# An antibody Fv against Spo0A

The target is sporulation initiation factor Spo0A from Erysipelotrichaceae, possibly a single domain of it.

Target sequence: MEDVIMQQIVNIIAKDENRREEEVYQDMCVAIDCAYDHEDASIREQWRKIPHAQDKPTPQEVIAYFADNLQVHSNVRNFQK

Starting Fv, with heavy (H:) and light (L:) chains each numbered sequentially: VH: QVQLVQSEAEVKKPGSSVKVSCKASGGTSGTPIDSWVRQAPGQGLEWMGGIYLNSGRTNYAQKFQGRVTITADKSTSTAYMELSSLRSEDTAVYYCARLNYIIEGGRATQKVYWGQGTLVTVSS VL: DIQMTQSPSSLSASVGDRVTITCRASQSIFYSLNWYQQKPGKAPKLLIYAASNLQSGVPSRFSGSGSGTDFTLTISSLQPEDFATYYCQQRGSSLYTFGQGTKVEIK

Modelled complex:
């Protein structure tokens, strides 16, 4: 995901929620950190499936992963109707 | 609320290894990373590496890759940093640090705890 | 590894002065930057997390700003107890590198 696109997403969420952009981005990072080393190994294994360039996924990689999966499932559902 | 207590100062000969311990009390579930940071006399802070406490996964700064090994023992709430092939330039104070996320009112804040530091002196 | 460059490396200022310290990352870290204060013989103390969030118990004269690659720590009115070395640390990658530090001396 391009950095400029991620910055726009953070800006939109921050405006919608009346929050600072750095708080929104930190919440994403914290959620990922907590899930990635969760005490429950099955949760850790689910999060390891998210493609990542380094040791853990970034917010950008997580959002891209779920956006791609949501679009694929939506497209399949529409064609099957 | 978390307290980190490190092992005592050590004097080592060049070519040897040192293993510094860091024991946590008041432990917190889900604390994702312990970090090891060193500071040579009169110099700045240098991040060496860290460990994810639940998975045991480690990350090392490129400078230390191949010489540093970080481990953790959950049963004793203790982390260890071992540095091998010691040289005089490895003389430093070695700190352990732990970052906790504290969630209040749906917002995440950070709290960082530091050990007291362990002086490792490498001399011929 | 993401390199962090602080400026200046040292400065001298008087009580009441406004002090500005900058930190530049070699690549974008978005908001993932912490500021620490360290006094001689002591472990570092977190001042600011995630670029601009003031840690509990830190005086309001400290503030942080910036995003991406360029970040600033500001002390609005320098006090005698602010004599220390200040470090930025990036947390945008899993290799949490520090800047080289900025020593602040009180005239």
């Amino acid at each position: 995901m391009e950095d400029v696109i991620m910055q726009q997403i953070v800006n939109i969420i921050a405006k919608d929620e009346n929050r600072r952009e750095e708080e929104v981005y930190q919440d994403m990072c914290v959620a990922i950190d907590c899930a990635y080393d969760h005490e429950d190994a099955s949760i850790r294994e689910q999060w390891r499936k998210i493609p990542h360039a380094q040791d853990k996924p970034t917010p950008q990689e997580v959002i891209a992963y779920f956006a791609d999966n949501l679009q694929v499932h939506s497209n399949v559902r529409n064609f099957q109707k | 609320q978390v307290q980190l207590v490190q092992s005592e100062a050590e004097v080592k000969k060049p070519g040897s290894s040192v293993k510094v311990s860091c024991k946590a009390s008041g432990g917190t579930s889900g604390t994702p990373i312990d970090s090891w940071v060193r500071q040579a006399p009169g110099q700045g802070l240098e991040w060496m590496g860290g460990i994810y406490l639940n998975s045991g996964r480690t990350n090392y700064a490129q400078k230390f890759q191949g010489r540093v090994t970080i481990t953790a023992d959950k049963s004793t709430s203790t982390a260890y940093m071992e540095l091998s092939s010691l040289r005089s330039e490895d003389t430093a104070v070695y700190y352990c640090a732990r970052l906790n996320y504290i969630i209040e009112g749906g917002r995440a804040t950070q709290k960082v705890y530091w050990g007291q530091g362990t002086l490792v002196t490498v001399s011929s | 590894d993401i390199q962090m460059t602080q400026s200046p490396s040292s400065l001298s200022a008087s009580v009441g002065d406004r002090v500005t310290i900058t930190c530049r990352a070699s690549q974008s870290i978005f908001y993932s930057l912490n500021w620490y204060q360290q006094k001689p013989g002591k472990a570092p103390k977190l001042l600011i997390y995630a670029a601009s969030n003031l840690q509990s118990g830190v005086p309001s004269r400290f503030s942080g700003s910036g995003s991406g690659t360029d970040f600033t720590l500001t002390i609005s009115s320098l006090q005698p107890e602010d004599f220390a070395t200040y470090y930025c640390q990036q947390r945008g990658s899993s290799l949490y590198t520090f800047g080289q530090g900025t020593k602040v001396e009180i005239k």

All structures and outcomes here come from computational prediction, not from experiment.

## CDR-L1 and CDR-H2

With L:Y31R in place, the binder is predicted to bind worse than its parent, the best design so far. The tyrosine hydrogen-bonds to Q7 and E21 of the target (whose residues carry no prefix) and rests against E21, E22 and Y25. Arginine keeps the Q7 bond and forms a salt bridge with E21 but gives up the packing. Charge pairing apparently cannot replace the ring.

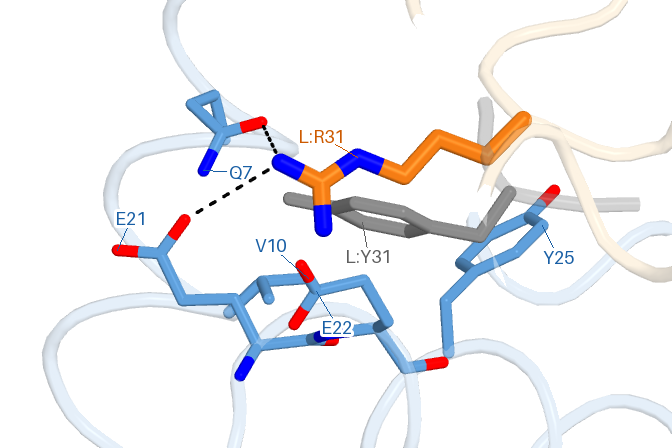
L:Y31R among Q7, V10, E21, E22 and Y25, with the old side chain gray, the new one orange and target residues blue. These views use one predicted model apiece and draw its polar contacts as dashes; a bond that most other predictions lack is treated as absent in the text.

Engineered into the parent, L:F30L loosens predicted binding. Phenylalanine lies against D3, M6, Y25 and Q60. Leucine trades Q60 for Q7, and the neighbouring L:Y31 loses its hydrogen bond to Q7. A broad, flat side chain may fit this patch better than a branched one.

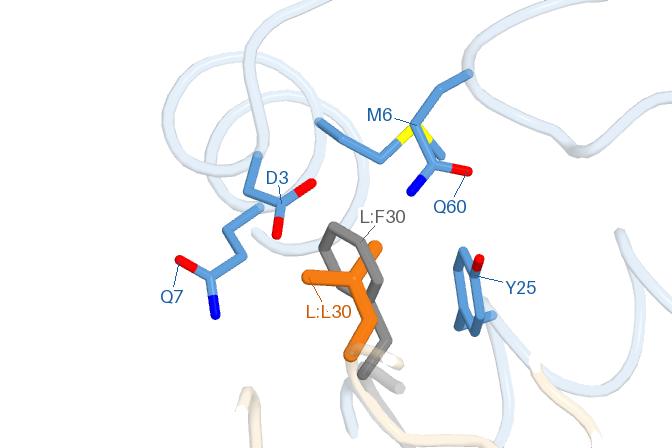
L:F30L beside D3, M6, Q7, Y25 and Q60.

For this binder, H:S55P + H:N59Y + L:Y49F + L:S94G greatly hinders predicted binding. In the parent, H:S55 hydrogen-bonds to D37 and H:N59 to D55, while L:Y49 leans on Q26 and L:S94 grazes Q54 and D55. Disturbing both aspartate contacts could be costly, but the candidate has no reliable pose, and no single substitution can be blamed.

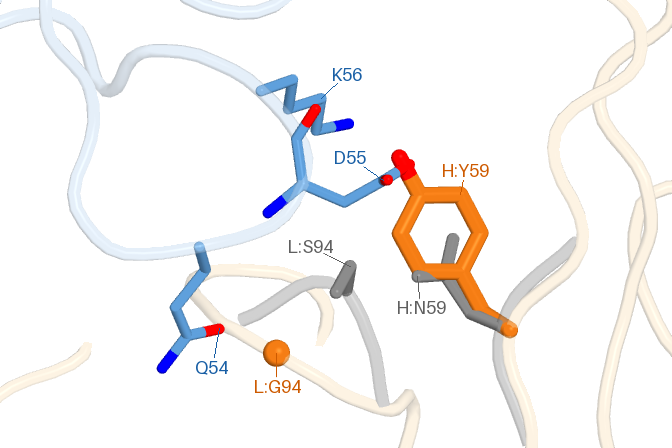
H:N59Y and L:S94G near Q54, D55 and K56, with the candidate laid onto the parent's pose.

The candidate H:L53P + H:N100V + H:G106D + L:F30I sharply reduces predicted binding, and its placement is also uncertain. Proline constrains a backbone that hydrogen-bonds to D37, aspartate brings negative charge near D27, and isoleucine removes the L:F30 ring. Any of these might hurt, as might an indirect effect of replacing H:N100, which has no steady target contact.

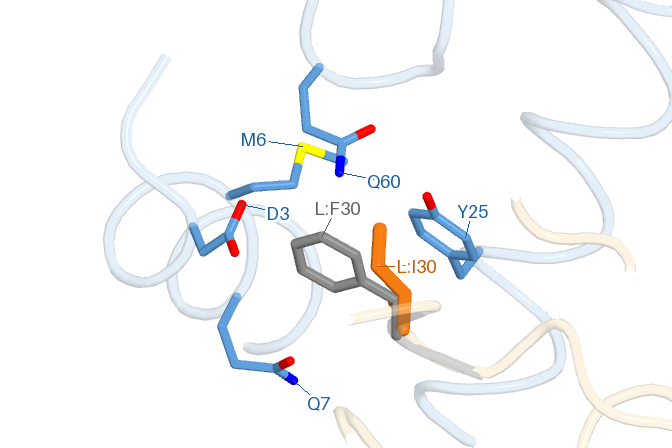
L:F30I near D3, M6, Q7, Y25 and Q60, with the candidate laid onto the parent's pose.

With L:Y31L in place, the binder is expected to bind worse. Leucine still packs against E22 and Y25 but cannot hydrogen-bond to Q7 or E21. Arginine retains polar contacts and leucine retains packing, yet both fall short, which suggests that the site wants more than either offers alone. The starting design remains the parent.

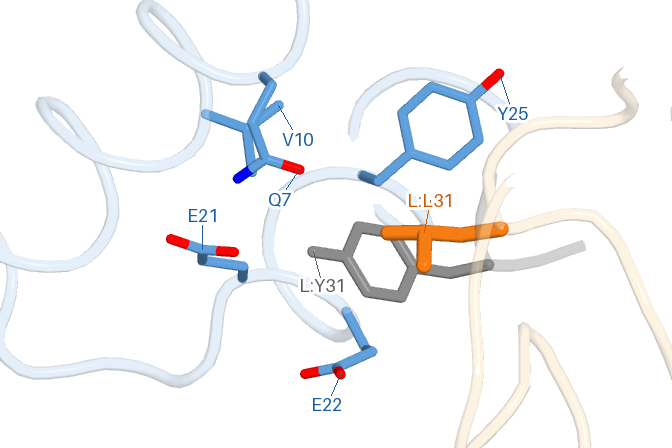
L:Y31L among Q7, V10, E21, E22 and Y25.

## CDR-H3 and the surrounding loops

Engineered into the parent, H:A108S tightens predicted binding. Alanine, in CDR-H3, makes a backbone hydrogen bond to Q26 and touches V30. Serine keeps that bond and adds side-chain bonds to Q26 and D27, so the gain plausibly comes from a small hydroxyl reaching polar partners on the target helix. CDR-H2 contacts also rearrange, with some backbone bonds to D37 lost. This candidate becomes the parent.

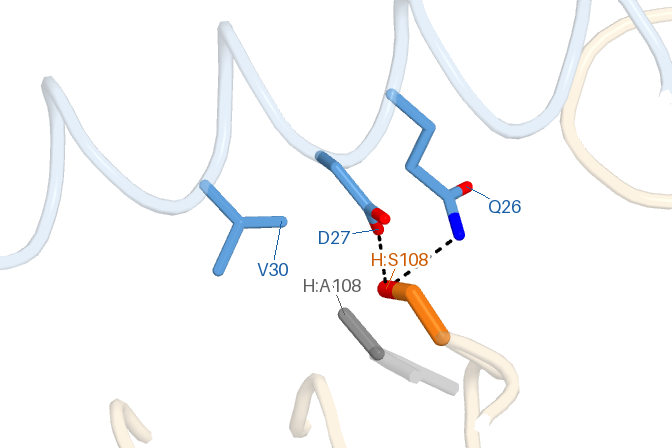
H:A108S beside Q26, D27 and V30.

For this binder, H:Y52K + H:S55T + L:Y31E + L:S52R severely hinders predicted binding. The pose shifts. H:K52 forms a salt bridge with D37 and H:T55 keeps the serine's contacts, but L:E31 leaves the tyrosine's site to pair with R20. L:R52 replaces hydrogen bonds to R20 and E22 with a positive charge close to R20. The heavy chain also loses bonds to Q26 and D55. The new salt bridges seem not to compensate, though individual effects cannot be separated.

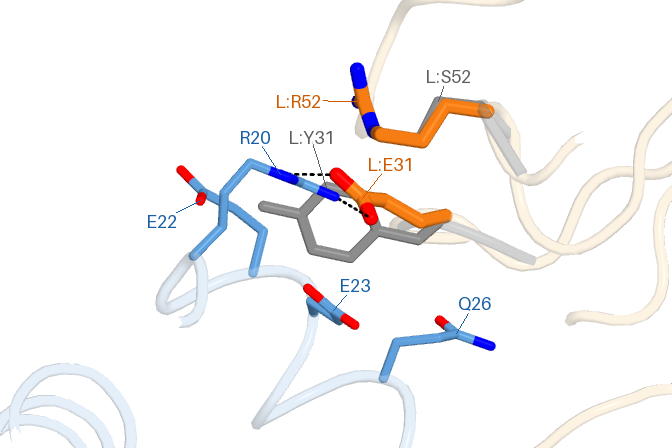
L:Y31E and L:S52R near R20, E22, E23 and Q26, with the parent laid onto the new pose.

The combination H:T31A + H:N54K + H:R57G + L:F30G strongly reduces predicted binding, and the Fv docks differently. Gone are the H:T31 contact with C34, the H:R57 salt bridges to D37 and D55, and the L:F30 packing. H:K54 merely brushes E21, whereas the asparagine lay near D37. Trimming side chains on both chains probably leaves too little to hold the original arrangement.

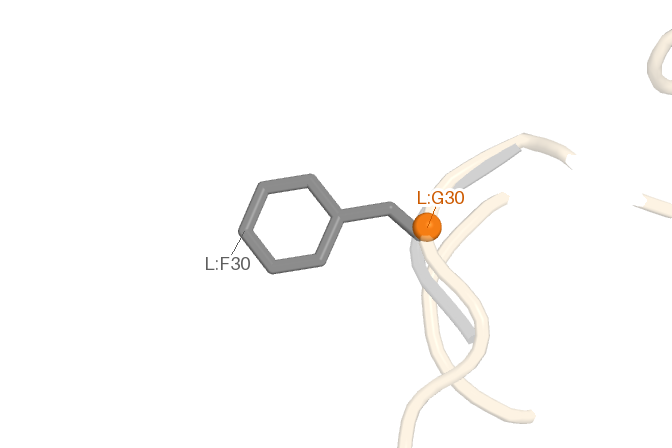
L:F30G, with the parent laid onto the new pose and no target residue close enough to draw.

With H:Y101V in place, the binder is predicted to bind worse. The CDR-H3 tyrosine spans Q26 and V30, while valine reaches only V30. Backbone bonds from CDR-H2 to D37 return, but apparently do not make up for the smaller contact along the helix.

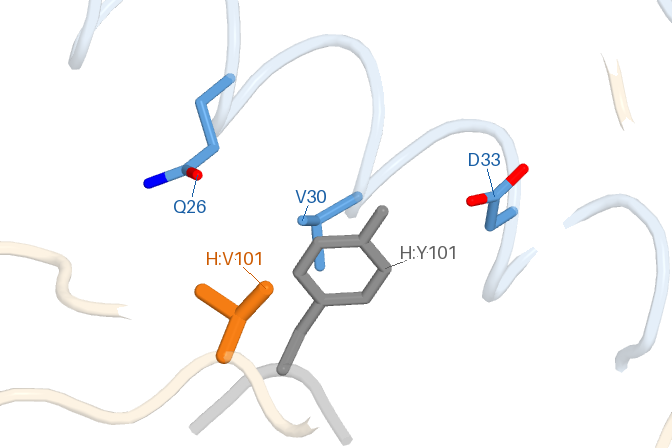
H:Y101V beside Q26, V30 and D33.

Engineered into the parent, H:R57G + H:Y101R + H:E104S + L:F30G greatly loosens predicted binding. No dependable pose emerges. H:E104 has no steady target contact, but the other substitutions remove an arginine's salt bridges and both the H:Y101 and L:F30 rings. Each ring has proved sensitive on its own, so their joint loss is a plausible cause.

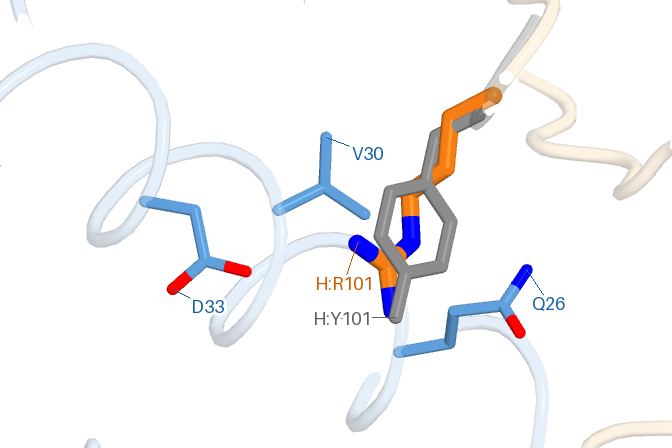
H:Y101R near Q26, V30 and D33, with the candidate laid onto the parent's pose.

## CDR-H2 around D37

For this binder, H:S55P hinders predicted binding. Serine hydrogen-bonds to D37 and packs against both D37 and R44, while proline keeps only the R44 contact. With neither a hydroxyl nor a backbone NH, proline has no hydrogen bond to donate to the carboxylate, which likely explains the loss.

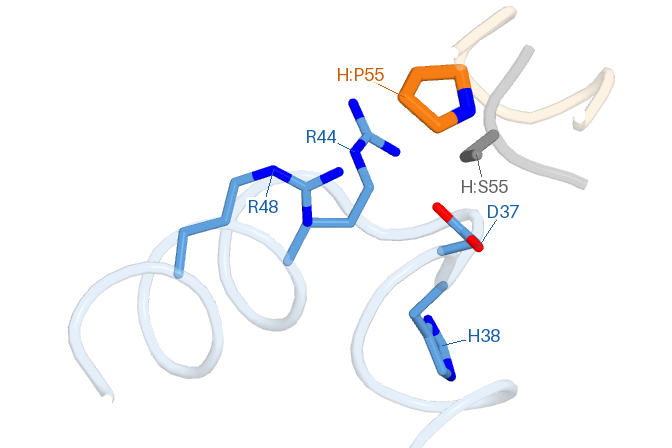
H:S55P among D37, H38, R44 and R48.

The substitution H:R57Q does essentially nothing to predicted binding. Arginine touches Y36 and forms salt bridges with D37 and D55, but sits close to the like-charged R48. Glutamine gives up those contacts and hydrogen-bonds to R48, while neighbouring backbone bonds to D37 reappear. Lost attraction and relieved repulsion may roughly cancel. The parent keeps its arginine.

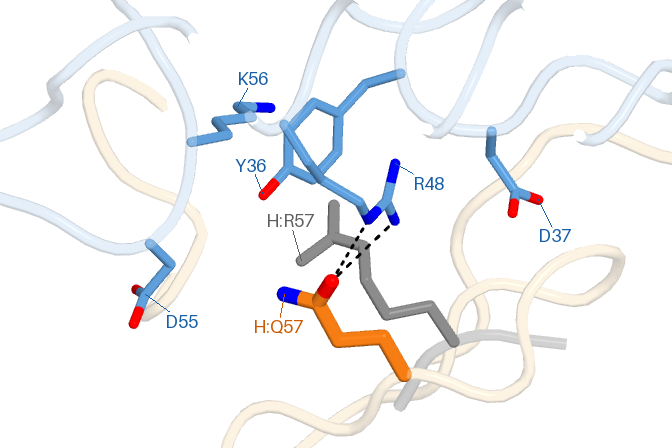
H:R57Q among Y36, D37, R48, D55 and K56.

## The light chain and neighbouring contacts along E21 to Q26

With L:Y49E in place, the binder is predicted to bind better. This framework tyrosine simply rests against Q26, whereas glutamate hydrogen-bonds to it. The glutamine's amide seems to suit a polar acceptor here, even on a largely acidic helix. Changes in CDR-H2, where H:N54 regains contact with D37, may also contribute. The substitution is carried forward.

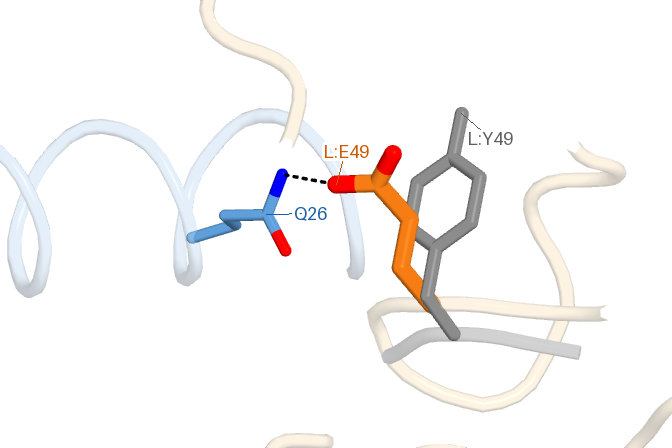
L:Y49E beside Q26.

Engineered into the parent, L:N53L preserves predicted binding. The CDR-L2 asparagine hydrogen-bonds to R20, while leucine lies against R20, E22 and E23. Long charged side chains have nonpolar stems, and packing on these may be worth about as much as the lost bond. The parent is unchanged.

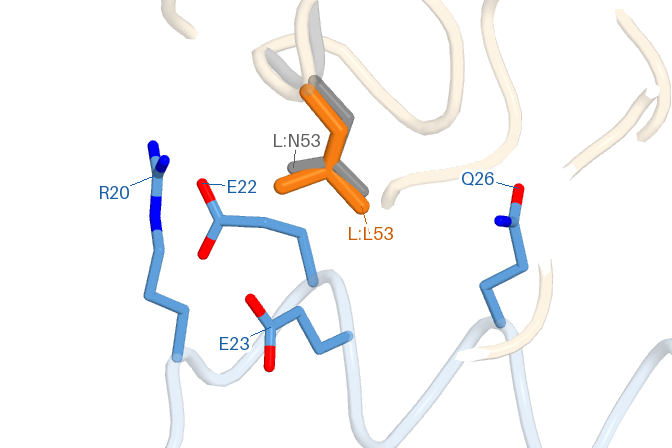
L:N53L among R20, E22, E23 and Q26.

For this binder, H:G30K + H:G56W + H:R57N + L:Y31Q hinders predicted binding. In a different pose, H:K30 pairs with E23, where the glycine had grazed E39, and H:N57 bonds to D33 instead of D55. H:W56, like the glycine before it, finds no steady partner. L:Q31 keeps only the Q7 bond. Losing that ring fits the earlier results, but its share of the outcome is unknown.

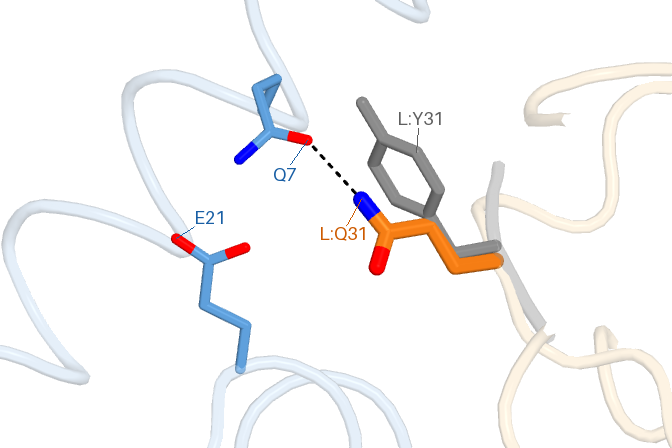
L:Y31Q near Q7 and E21, with the parent laid onto the new pose.

The candidate H:Y52K + H:I103Y + L:N53L + L:R91Q enhances predicted binding and becomes the parent. H:K52 keeps the tyrosine's packing on D37 but loses its bond to K56, and L:L53 again lies along R20, E22 and E23. H:Y103 grazes D27 instead of V30, and L:Q91 brushes K56 where arginine had no steady contact. Elsewhere, H:R57 regains its D37 salt bridge and H:Y101 its Q26 contact, while H:N54 loses its bonds to D37. The contacts single out no cause: L:N53L is neutral alone, and H:Y52K also appears in a much poorer combination.

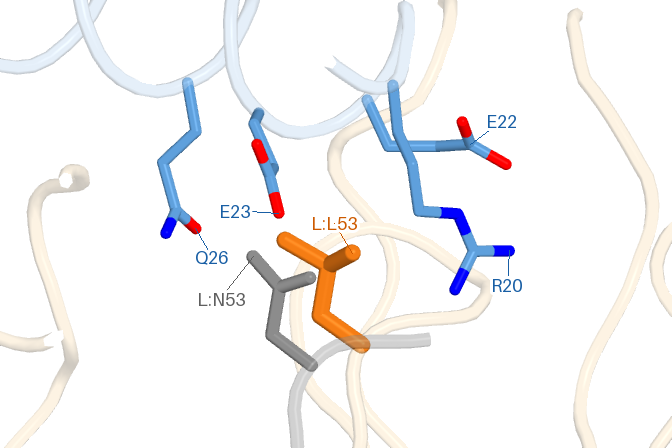
L:N53L beside R20, E22, E23 and Q26.

With L:Y31W in place, the binder is expected to bind about as well as the parent. Tryptophan loses the hydrogen bonds to Q7 and E21 but packs across Q7, V10, E21, E22 and Y25. A larger ring apparently offsets the missing bonds, suggesting that aromatic coverage matters more here than the hydroxyl itself. Tyrosine is retained.

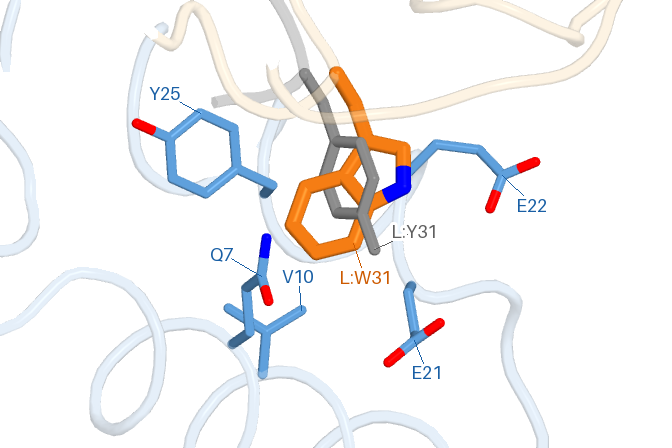
L:Y31W among Q7, V10, E21, E22 and Y25.

## The interface as a whole

The best design carries H:Y52K + H:I103Y + H:A108S + L:Y49E + L:N53L + L:R91Q. It is predicted to bind far better than the starting Fv, with a confidently modelled interface.

Final sequence: VH: QVQLVQSEAEVKKPGSSVKVSCKASGGTSGTPIDSWVRQAPGQGLEWMGGIKLNSGRTNYAQKFQGRVTITADKSTSTAYMELSSLRSEDTAVYYCARLNYIYEGGRSTQKVYWGQGTLVTVSS VL: DIQMTQSPSSLSASVGDRVTITCRASQSIFYSLNWYQQKPGKAPKLLIEAASLLQSGVPSRFSGSGSGTDFTLTISSLQPEDFATYYCQQQGSSLYTFGQGTKVEIK

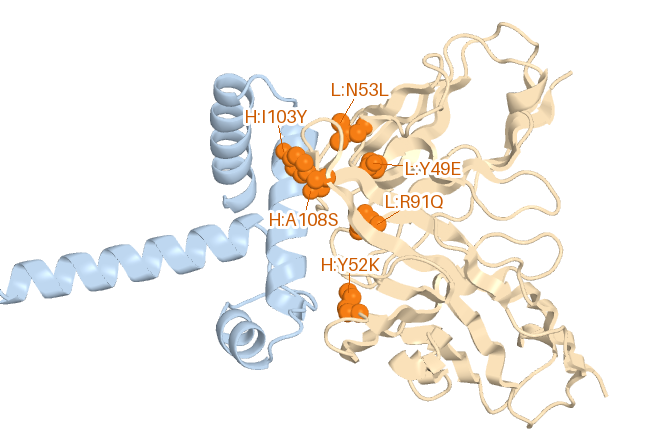
The final complex, with the target pale blue, the binder pale orange and side chains that differ from the start as orange spheres.

The predictions favor aromatic side chains at three positions: phenylalanine at L:30 against M6 and Y25, tyrosine or tryptophan at L:31 against E21, E22 and Y25, and tyrosine at H:101 across Q26 and V30. They also favor hydrogen-bonding groups around Q26 and D27, supplied by serine at H:108 and glutamate at L:49, and a donor such as serine at H:55 for D37. There is more latitude at H:57, which accepts arginine or glutamine, and at L:53, which accepts asparagine or leucine.

The predictions argue against replacing those three rings with aliphatic or charged side chains, placing proline at H:55, or stripping several contacts at once. Although the target surface is rich in acidic residues, a new salt bridge is not expected to pay if it costs good packing.